Substitutions in a minibinder against a bacterial dinitrogenase iron-molybdenum cofactor biosynthesis domain

The surface covered by the binder consisted of an exposed edge strand of the target and a largely nonpolar patch beside it, at the start of a helix. The target was a bacterial dinitrogenase iron-molybdenum cofactor biosynthesis domain-containing protein, and the binder had 85 residues.

Target sequence: MKIAIPIENGMMCSHFGHASQFAIIDVEDGNIAKTQLLTPPPHEPGSLPRWLHELGTTHIICGGIGGRAVELMASAGIQVVAGVTGTDPAQLMEDFLANRLRGIAGPTCQGHDEEGHQCRH

Starting binder sequence: GLTMEKKDGFYYLVETRKLTEKNKELFYRLVRYAAFGGGLPLKNPKDYFELKVVENSDGTITLLVKANSEKIAKEFVEFYKENAQ

Predicted starting complex, target first:
Amino acid sequence: MKIAIPIENGMMCSHFGHASQFAIIDVEDGNIAKTQLLTPPPHEPGSLPRWLHELGTTHIICGGIGGRAVELMASAGIQVVAGVTGTDPAQLMEDFLANRLRGIAGPTCQGHDEEGHQCRH
Amino acid sequence: GLTMEKKDGFYYLVETRKLTEKNKELFYRLVRYAAFGGGLPLKNPKDYFELKVVENSDGTITLLVKANSEKIAKEFVEFYKENAQ
């Protein structure tokens, strides 16, 4: 299992497409065996889901995600865990592995600003 | 303690301990927290940080860090001192 978390300043950011880094976490036998912080490719349509697919990513954890991004993740075989309330990646991973992290597989544009694209701040 | 080596533009930090339940718990705990909550200066888009645990066939366990800057590597050494003892 390989989990992606969009990172800004050491914390999960709600803008998966604007994250300066991604945490990529390998889980083996219920344990976090490896953690990487990687720079995503330049922001272009479809580049992030394709990149995450090429890494072998199986899950993405995020706060907010739009319908288009969910479709691209699904096409890349990446399960979306969205609408999570925490921002501490270590706590998010602990909760995810303990099956305590409650998210949805679909878009979570709850709490939009007037432009409809951001799910926090 | 952690030993540091520079190779091919990366900084490697290595510590090997006896494979005991205590050392496993410590190293796997560090993997969960170091990259996210340890205060590491991972703000630049080109920063690279990798933290890995290997259980070796000789009955030892290794914590391995790979970073592309000395600053990141030195910050992990400080984090390790505070969290591994």

All structures here were modeled, so every effect on binding is a prediction rather than a measurement.

In the starting model, the binder's third strand paired with target Ala33, Thr35 and Leu37, while its first helix and the following loop lay against target Ile32, Pro89 and Ala90. Each round made one substitution in the working design, the best binder up to that point.

1. Binder Tyr33, in the first helix, had no steady target contact and was changed to Phe. Scored against the target, the variant showed essentially no change in predicted affinity. Phe33 made no steady contact either, and binder Val31 lost its packing on target Lys34. The hydroxyl seemed dispensable here, but Tyr stayed.

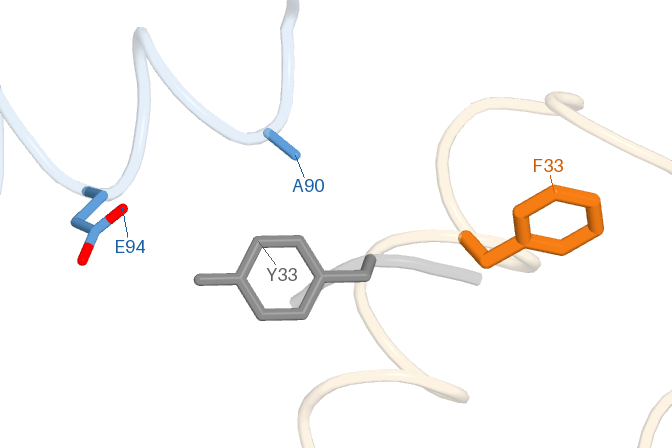
Tyr33 to Phe near target Ala90 and Glu94, with the old side chain gray, the new one orange and target residues blue. These views use one predicted model apiece and draw its polar contacts as dashes; only those that persist from model to model count as bonds in the text.

2. Binder Asn44, a loop residue that grazed target Gln21, became Glu. The variant was predicted to bind about as well. It could not be placed confidently on the target, so the new carboxylate's role was unclear, and Asn stayed.

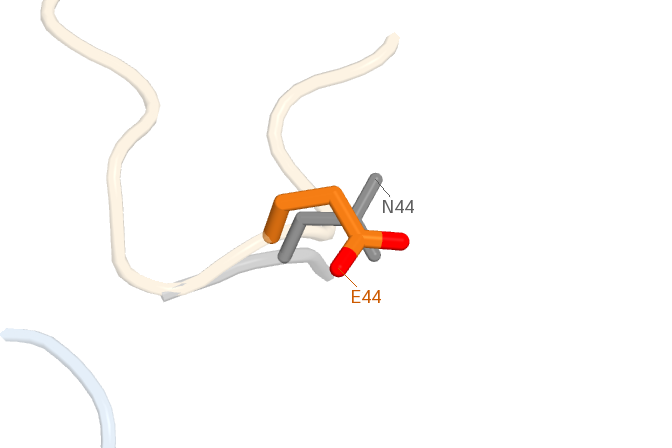
Asn44 to Glu, with no target residue close enough to draw.

3. Binder Phe36, in the loop after the first helix, packed on target Ala23, Ile25, Pro89 and Ala90 and was changed to Val. Versus the working design, this was probably an equally good binder. Val reached only Pro89 and Ala90, which apparently sufficed in this background. Phe was retained.

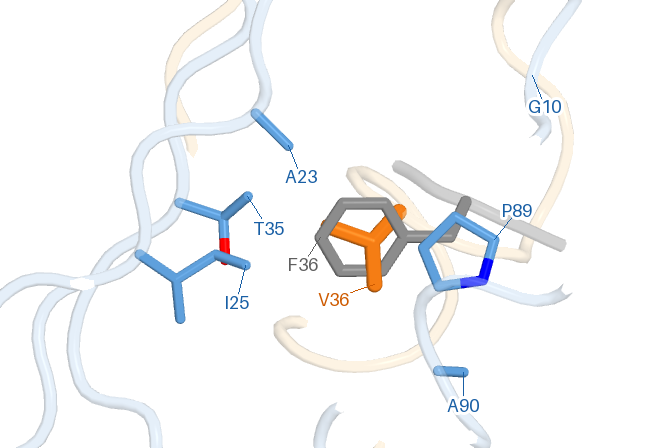
Phe36 to Val among target Ala23, Ile25, Pro89 and Ala90.

4. Binder Lys52, on the third strand, lay against target Lys34 and became Glu. The result was a tighter predicted binder and became the working design. Glu52 still packed on Lys34, while binder Val31 lost that contact. No new salt bridge appeared, but replacing a like charge with an opposite one plausibly helped.

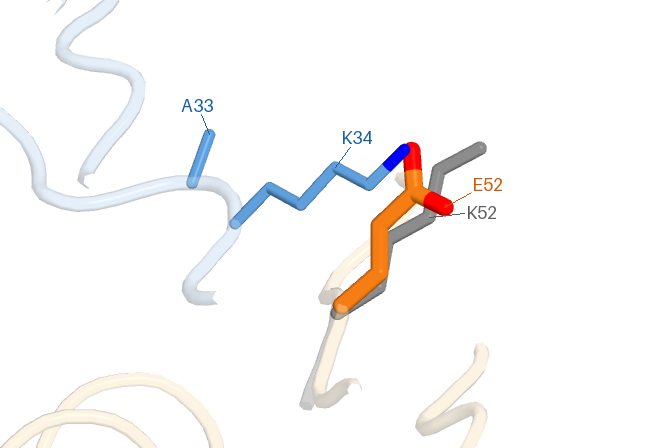
Lys52 to Glu beside target Ala33 and Lys34.

5. Binder Leu42, a loop residue resting on target Leu37, was changed to Ile. This variant roughly matched the working design in modeled binding. Ile made the same contact, suggesting that either aliphatic shape would serve. Leu stayed.

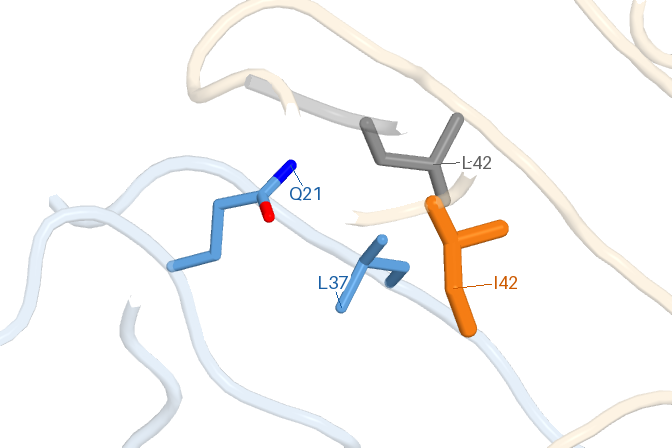
Leu42 to Ile near target Gln21 and Leu37.

6. Binder Phe36, now packed on target Ile25, Thr35, Pro89, Ala90 and Met93, became Ile. The variant showed a loss in predicted affinity and was dropped. Ile no longer reached Thr35 or Met93. Poorer filling may have mattered, though size alone could not explain it, since the smaller Val had been tolerated in the starting design.

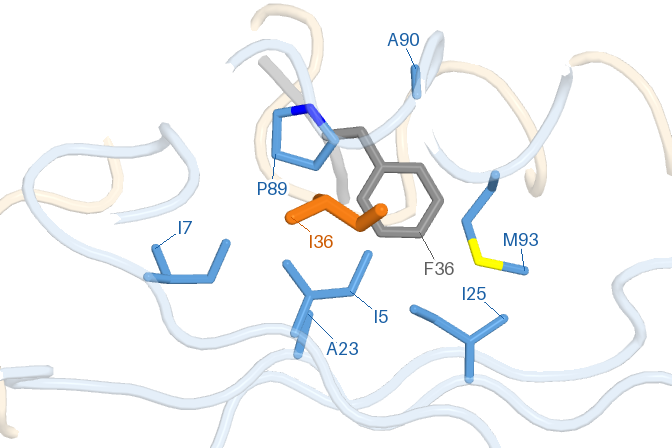
Phe36 to Ile among target Ile25, Pro89, Ala90 and Met93.

7. Binder Phe49, on the third strand, shared a backbone hydrogen bond with target Leu37 and was changed to Trp. The variant was predicted to bind worse, so Phe stayed. Trp kept the bond and added packing on target Thr35 and Leu37. The contacts did not explain the loss, although the larger ring may have fitted the binder's own fold poorly.

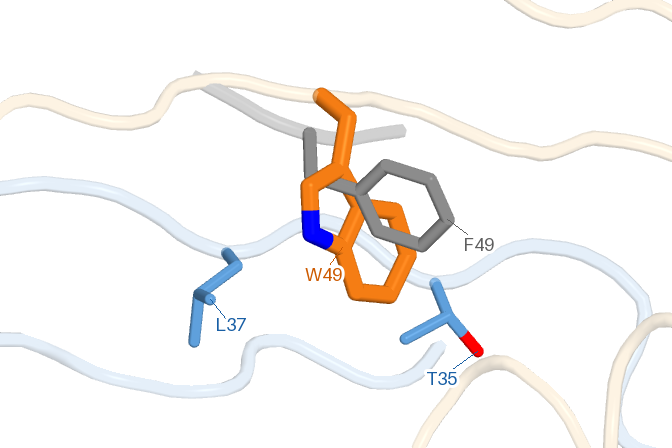
Phe49 to Trp beside target Thr35 and Leu37.

8. Binder Arg32, in the first helix, lightly touched target Ile32 and Ala90 and became His. Against the working design, this was probably the weaker binder, and it was set aside. Its position on the target was uncertain. His is shorter, usually uncharged and less favorable in helices, any of which might have contributed.

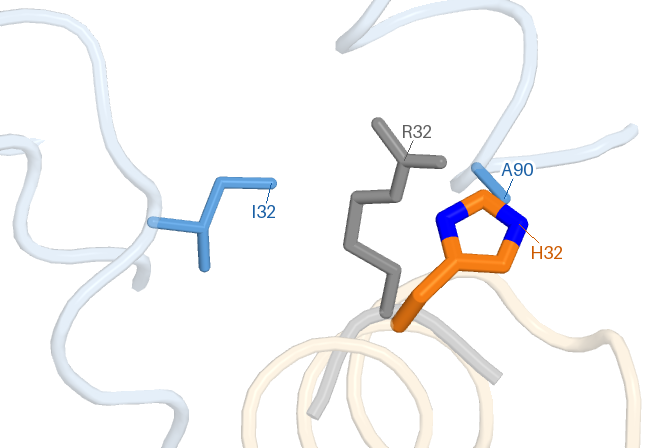
Arg32 to His, overlaid on the earlier design's pose, near target Ile32 and Ala90.

9. Binder Tyr48, just before the third strand, packed on target Leu38 and was changed to Trp. The resulting binder was predicted to be looser, and Tyr stayed. The model gave no reliable placement, so a poor fit of the bulkier indole against Leu38 was only a guess.

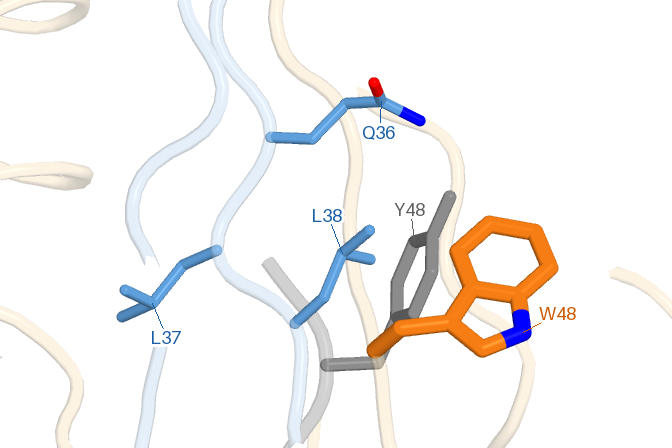
Tyr48 to Trp beside target Gln36, Leu37 and Leu38.

10. Binder Glu52, lying against target Lys34, became Asp. This variant underperformed the working design in modeled binding and was dropped. Its docking was uncertain, but the charge was unchanged, which pointed to Asp's shorter reach or its poorer suitability for a strand.

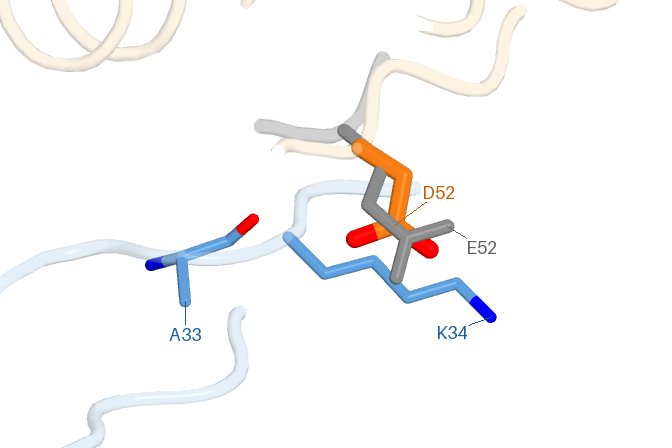
Glu52 to Asp beside target Ala33 and Lys34.

11. The same binder Glu52, against target Lys34, was changed to Leu. The variant showed a large loss in predicted affinity, and Glu stayed. Again the complex could not be modeled confidently. Taken with Lys and Asp, this suggested that the site preferred a side chain both long and acidic, with a purely nonpolar one especially unsuitable.

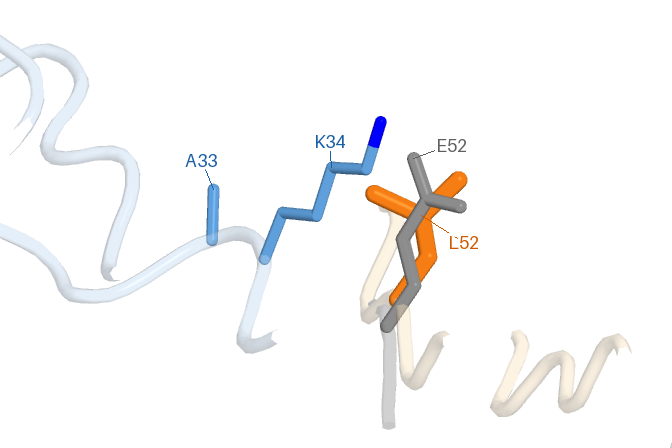
Glu52 to Leu beside target Ala33 and Lys34.

12. Binder Phe36, on target Ile25, Thr35, Pro89, Ala90 and Met93, became Met. The variant was expected to bind worse and was discarded. Met kept those contacts except Thr35. A flexible chain may have packed less well than the rigid ring, though the neutral Val result argued against a strict need for an aromatic.

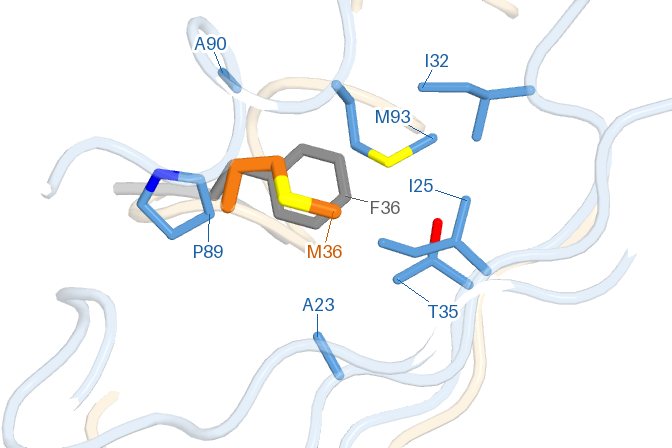
Phe36 to Met among target Ile25, Thr35, Pro89, Ala90 and Met93.

13. Binder Tyr28, in the first helix, packed on target Asn31 and Ala33 and was changed to Asp. Relative to the working design, it was probably the weaker binder, so Tyr stayed. Asp made no steady contact, and binder Phe36 lost target Ile25. A short, charged group presumably could not replace the ring's broad packing surface.

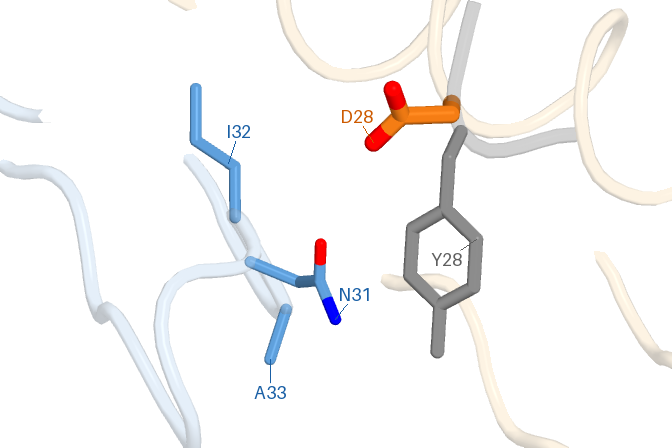
Tyr28 to Asp near target Asn31, Ile32 and Ala33.

14. Binder Leu51, on the third strand, was hydrogen bonded through its backbone to target Thr35 and became Ile. The result was a much tighter predicted binder and became the working design. The backbone bond remained. Elsewhere, binder Val31 regained target Lys34, binder Tyr33 packed on target Ala90, and binder Glu50 hydrogen bonded to target Gln36. Beta-branched Ile favors strands, and may have steadied this one and the helix beside it.

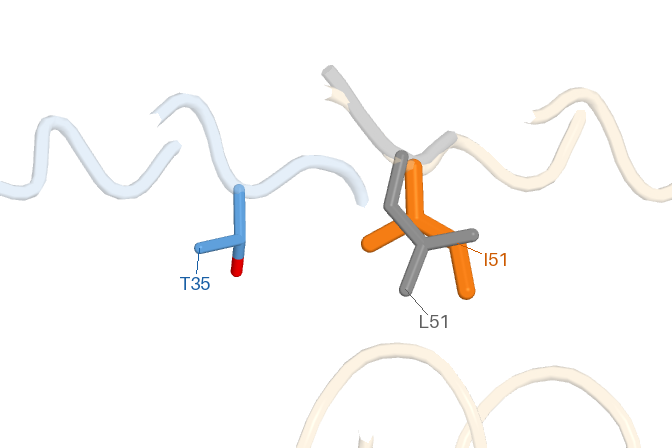
Leu51 to Ile opposite target Thr35.

15. Binder Phe49, paired through its backbone with target Leu37, was changed to Met. This variant fell far short of the working design in modeled binding and was dropped. The backbone bond survived, so the contacts offered no explanation. Together with Trp, the result hinted that Phe's particular shape supported the binder's own packing.

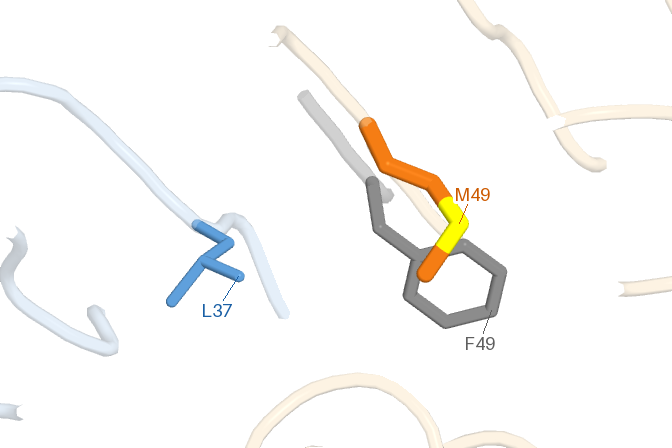
Phe49 to Met beside target Leu37.

16. Binder Pro41, a loop residue without steady target contact, became Gln. The variant showed a gain in predicted affinity and became the working design. Gln made no steady contact either, but binder Val31 gained a backbone hydrogen bond to target Thr35. Removing proline's backbone constraint may have let the loop and helix settle better.

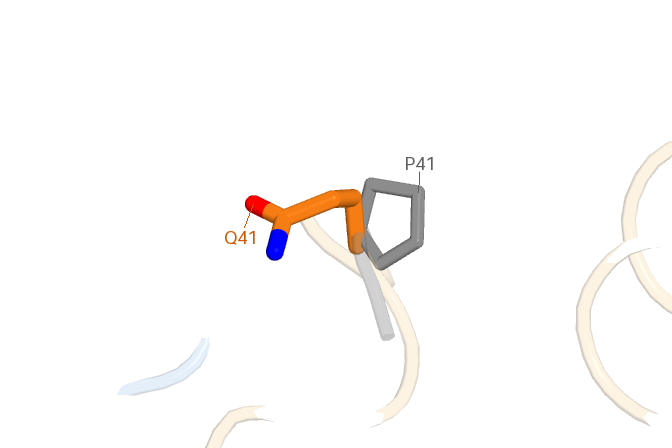
Pro41 to Gln, with no target residue close enough to draw.

17. Binder Lys71, in the second helix, had no steady target contact and was changed to Glu. The variant was predicted to bind about as well, and Lys stayed. Glu also remained clear of the target, which probably explained why reversing the charge mattered so little.

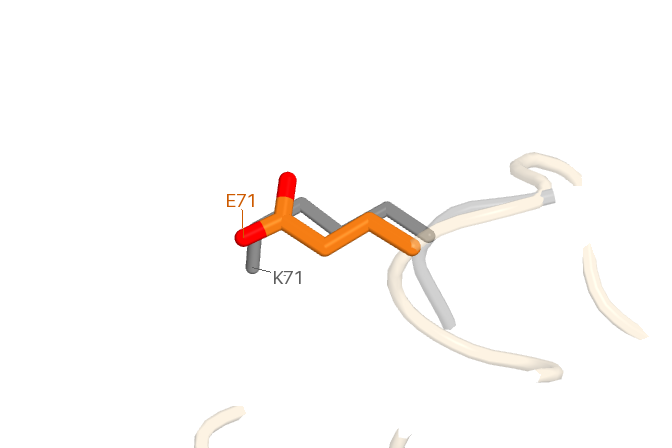
Lys71 to Glu, with no target residue close enough to draw.

18. Binder Lys43, a loop residue packed on target Asn9, became Glu. Versus the working design, this was probably the weaker binder, and it was not kept. Glu had no steady contact, so the lost packing, and perhaps the reversed charge, was the likely cost.

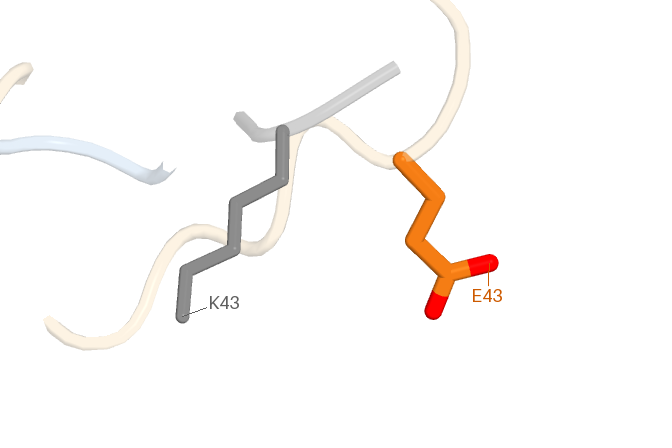
Lys43 to Glu, with the old binder overlaid on the new pose and no target residue close enough to draw.

19. Binder Arg32, brushing target Ile32, Ala90, Glu94 and Leu97, was changed to Ile. The resulting binder was predicted to be looser, and Arg stayed. Ile packed on target Ile25, Ile32 and Ala90, so firmer contact did not translate into a gain. Like His, it gave up a long, positive, helix-friendly side chain, which may have suited the neighborhood of Glu94.

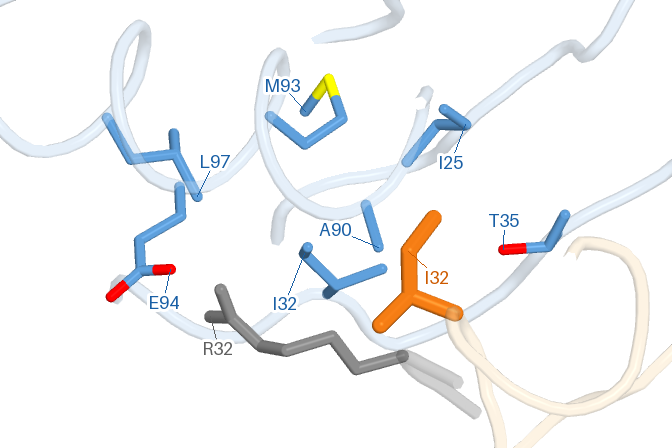
Arg32 to Ile among target Ile25, Ile32, Ala90, Glu94 and Leu97.

The best design overall carried Lys52 to Glu, Leu51 to Ile and Pro41 to Gln. It was predicted to bind far better than the starting design, with a confidently modeled interface.

Final binder sequence: GLTMEKKDGFYYLVETRKLTEKNKELFYRLVRYAAFGGGLQLKNPKDYFEIEVVENSDGTITLLVKANSEKIAKEFVEFYKENAQ

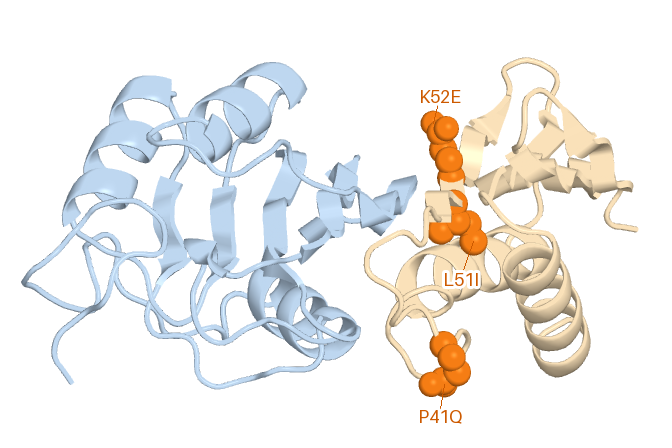
The final complex, with the target pale blue, the binder pale orange and the substituted side chains as orange spheres.

For this target, the predictions favored a well-supported strand, with the backbone of binder residues 49, 51 and 53 paired to target Leu37, Thr35 and Ala33. Along it they preferred Phe at 49 and beta-branched Ile at 51. Target Lys34 was met by binder Glu50, which formed a salt bridge, and by Glu52, where both length and negative charge seemed to count.

Around the strand, the models favored aromatic packing by binder Tyr28 on target Asn31 and Ile32, Tyr48 on target Leu38, and Phe36 in the nonpolar patch by target Pro89, although Val was tolerated there early on. They also favored binder Arg32, Lys43 against target Asn9, Leu or Ile at 42 against target Leu37, and Gln over Pro at 41.

The predictions argued against Trp at binder positions 48 and 49, Met at 49, Ile or Met at 36, Asp at 28, His or Ile at 32, Glu at 43, and Lys, Asp or especially Leu at 52. Extra side-chain contact did not by itself improve predicted binding, and the largest gain appeared to come from steadying the strand already paired with the target.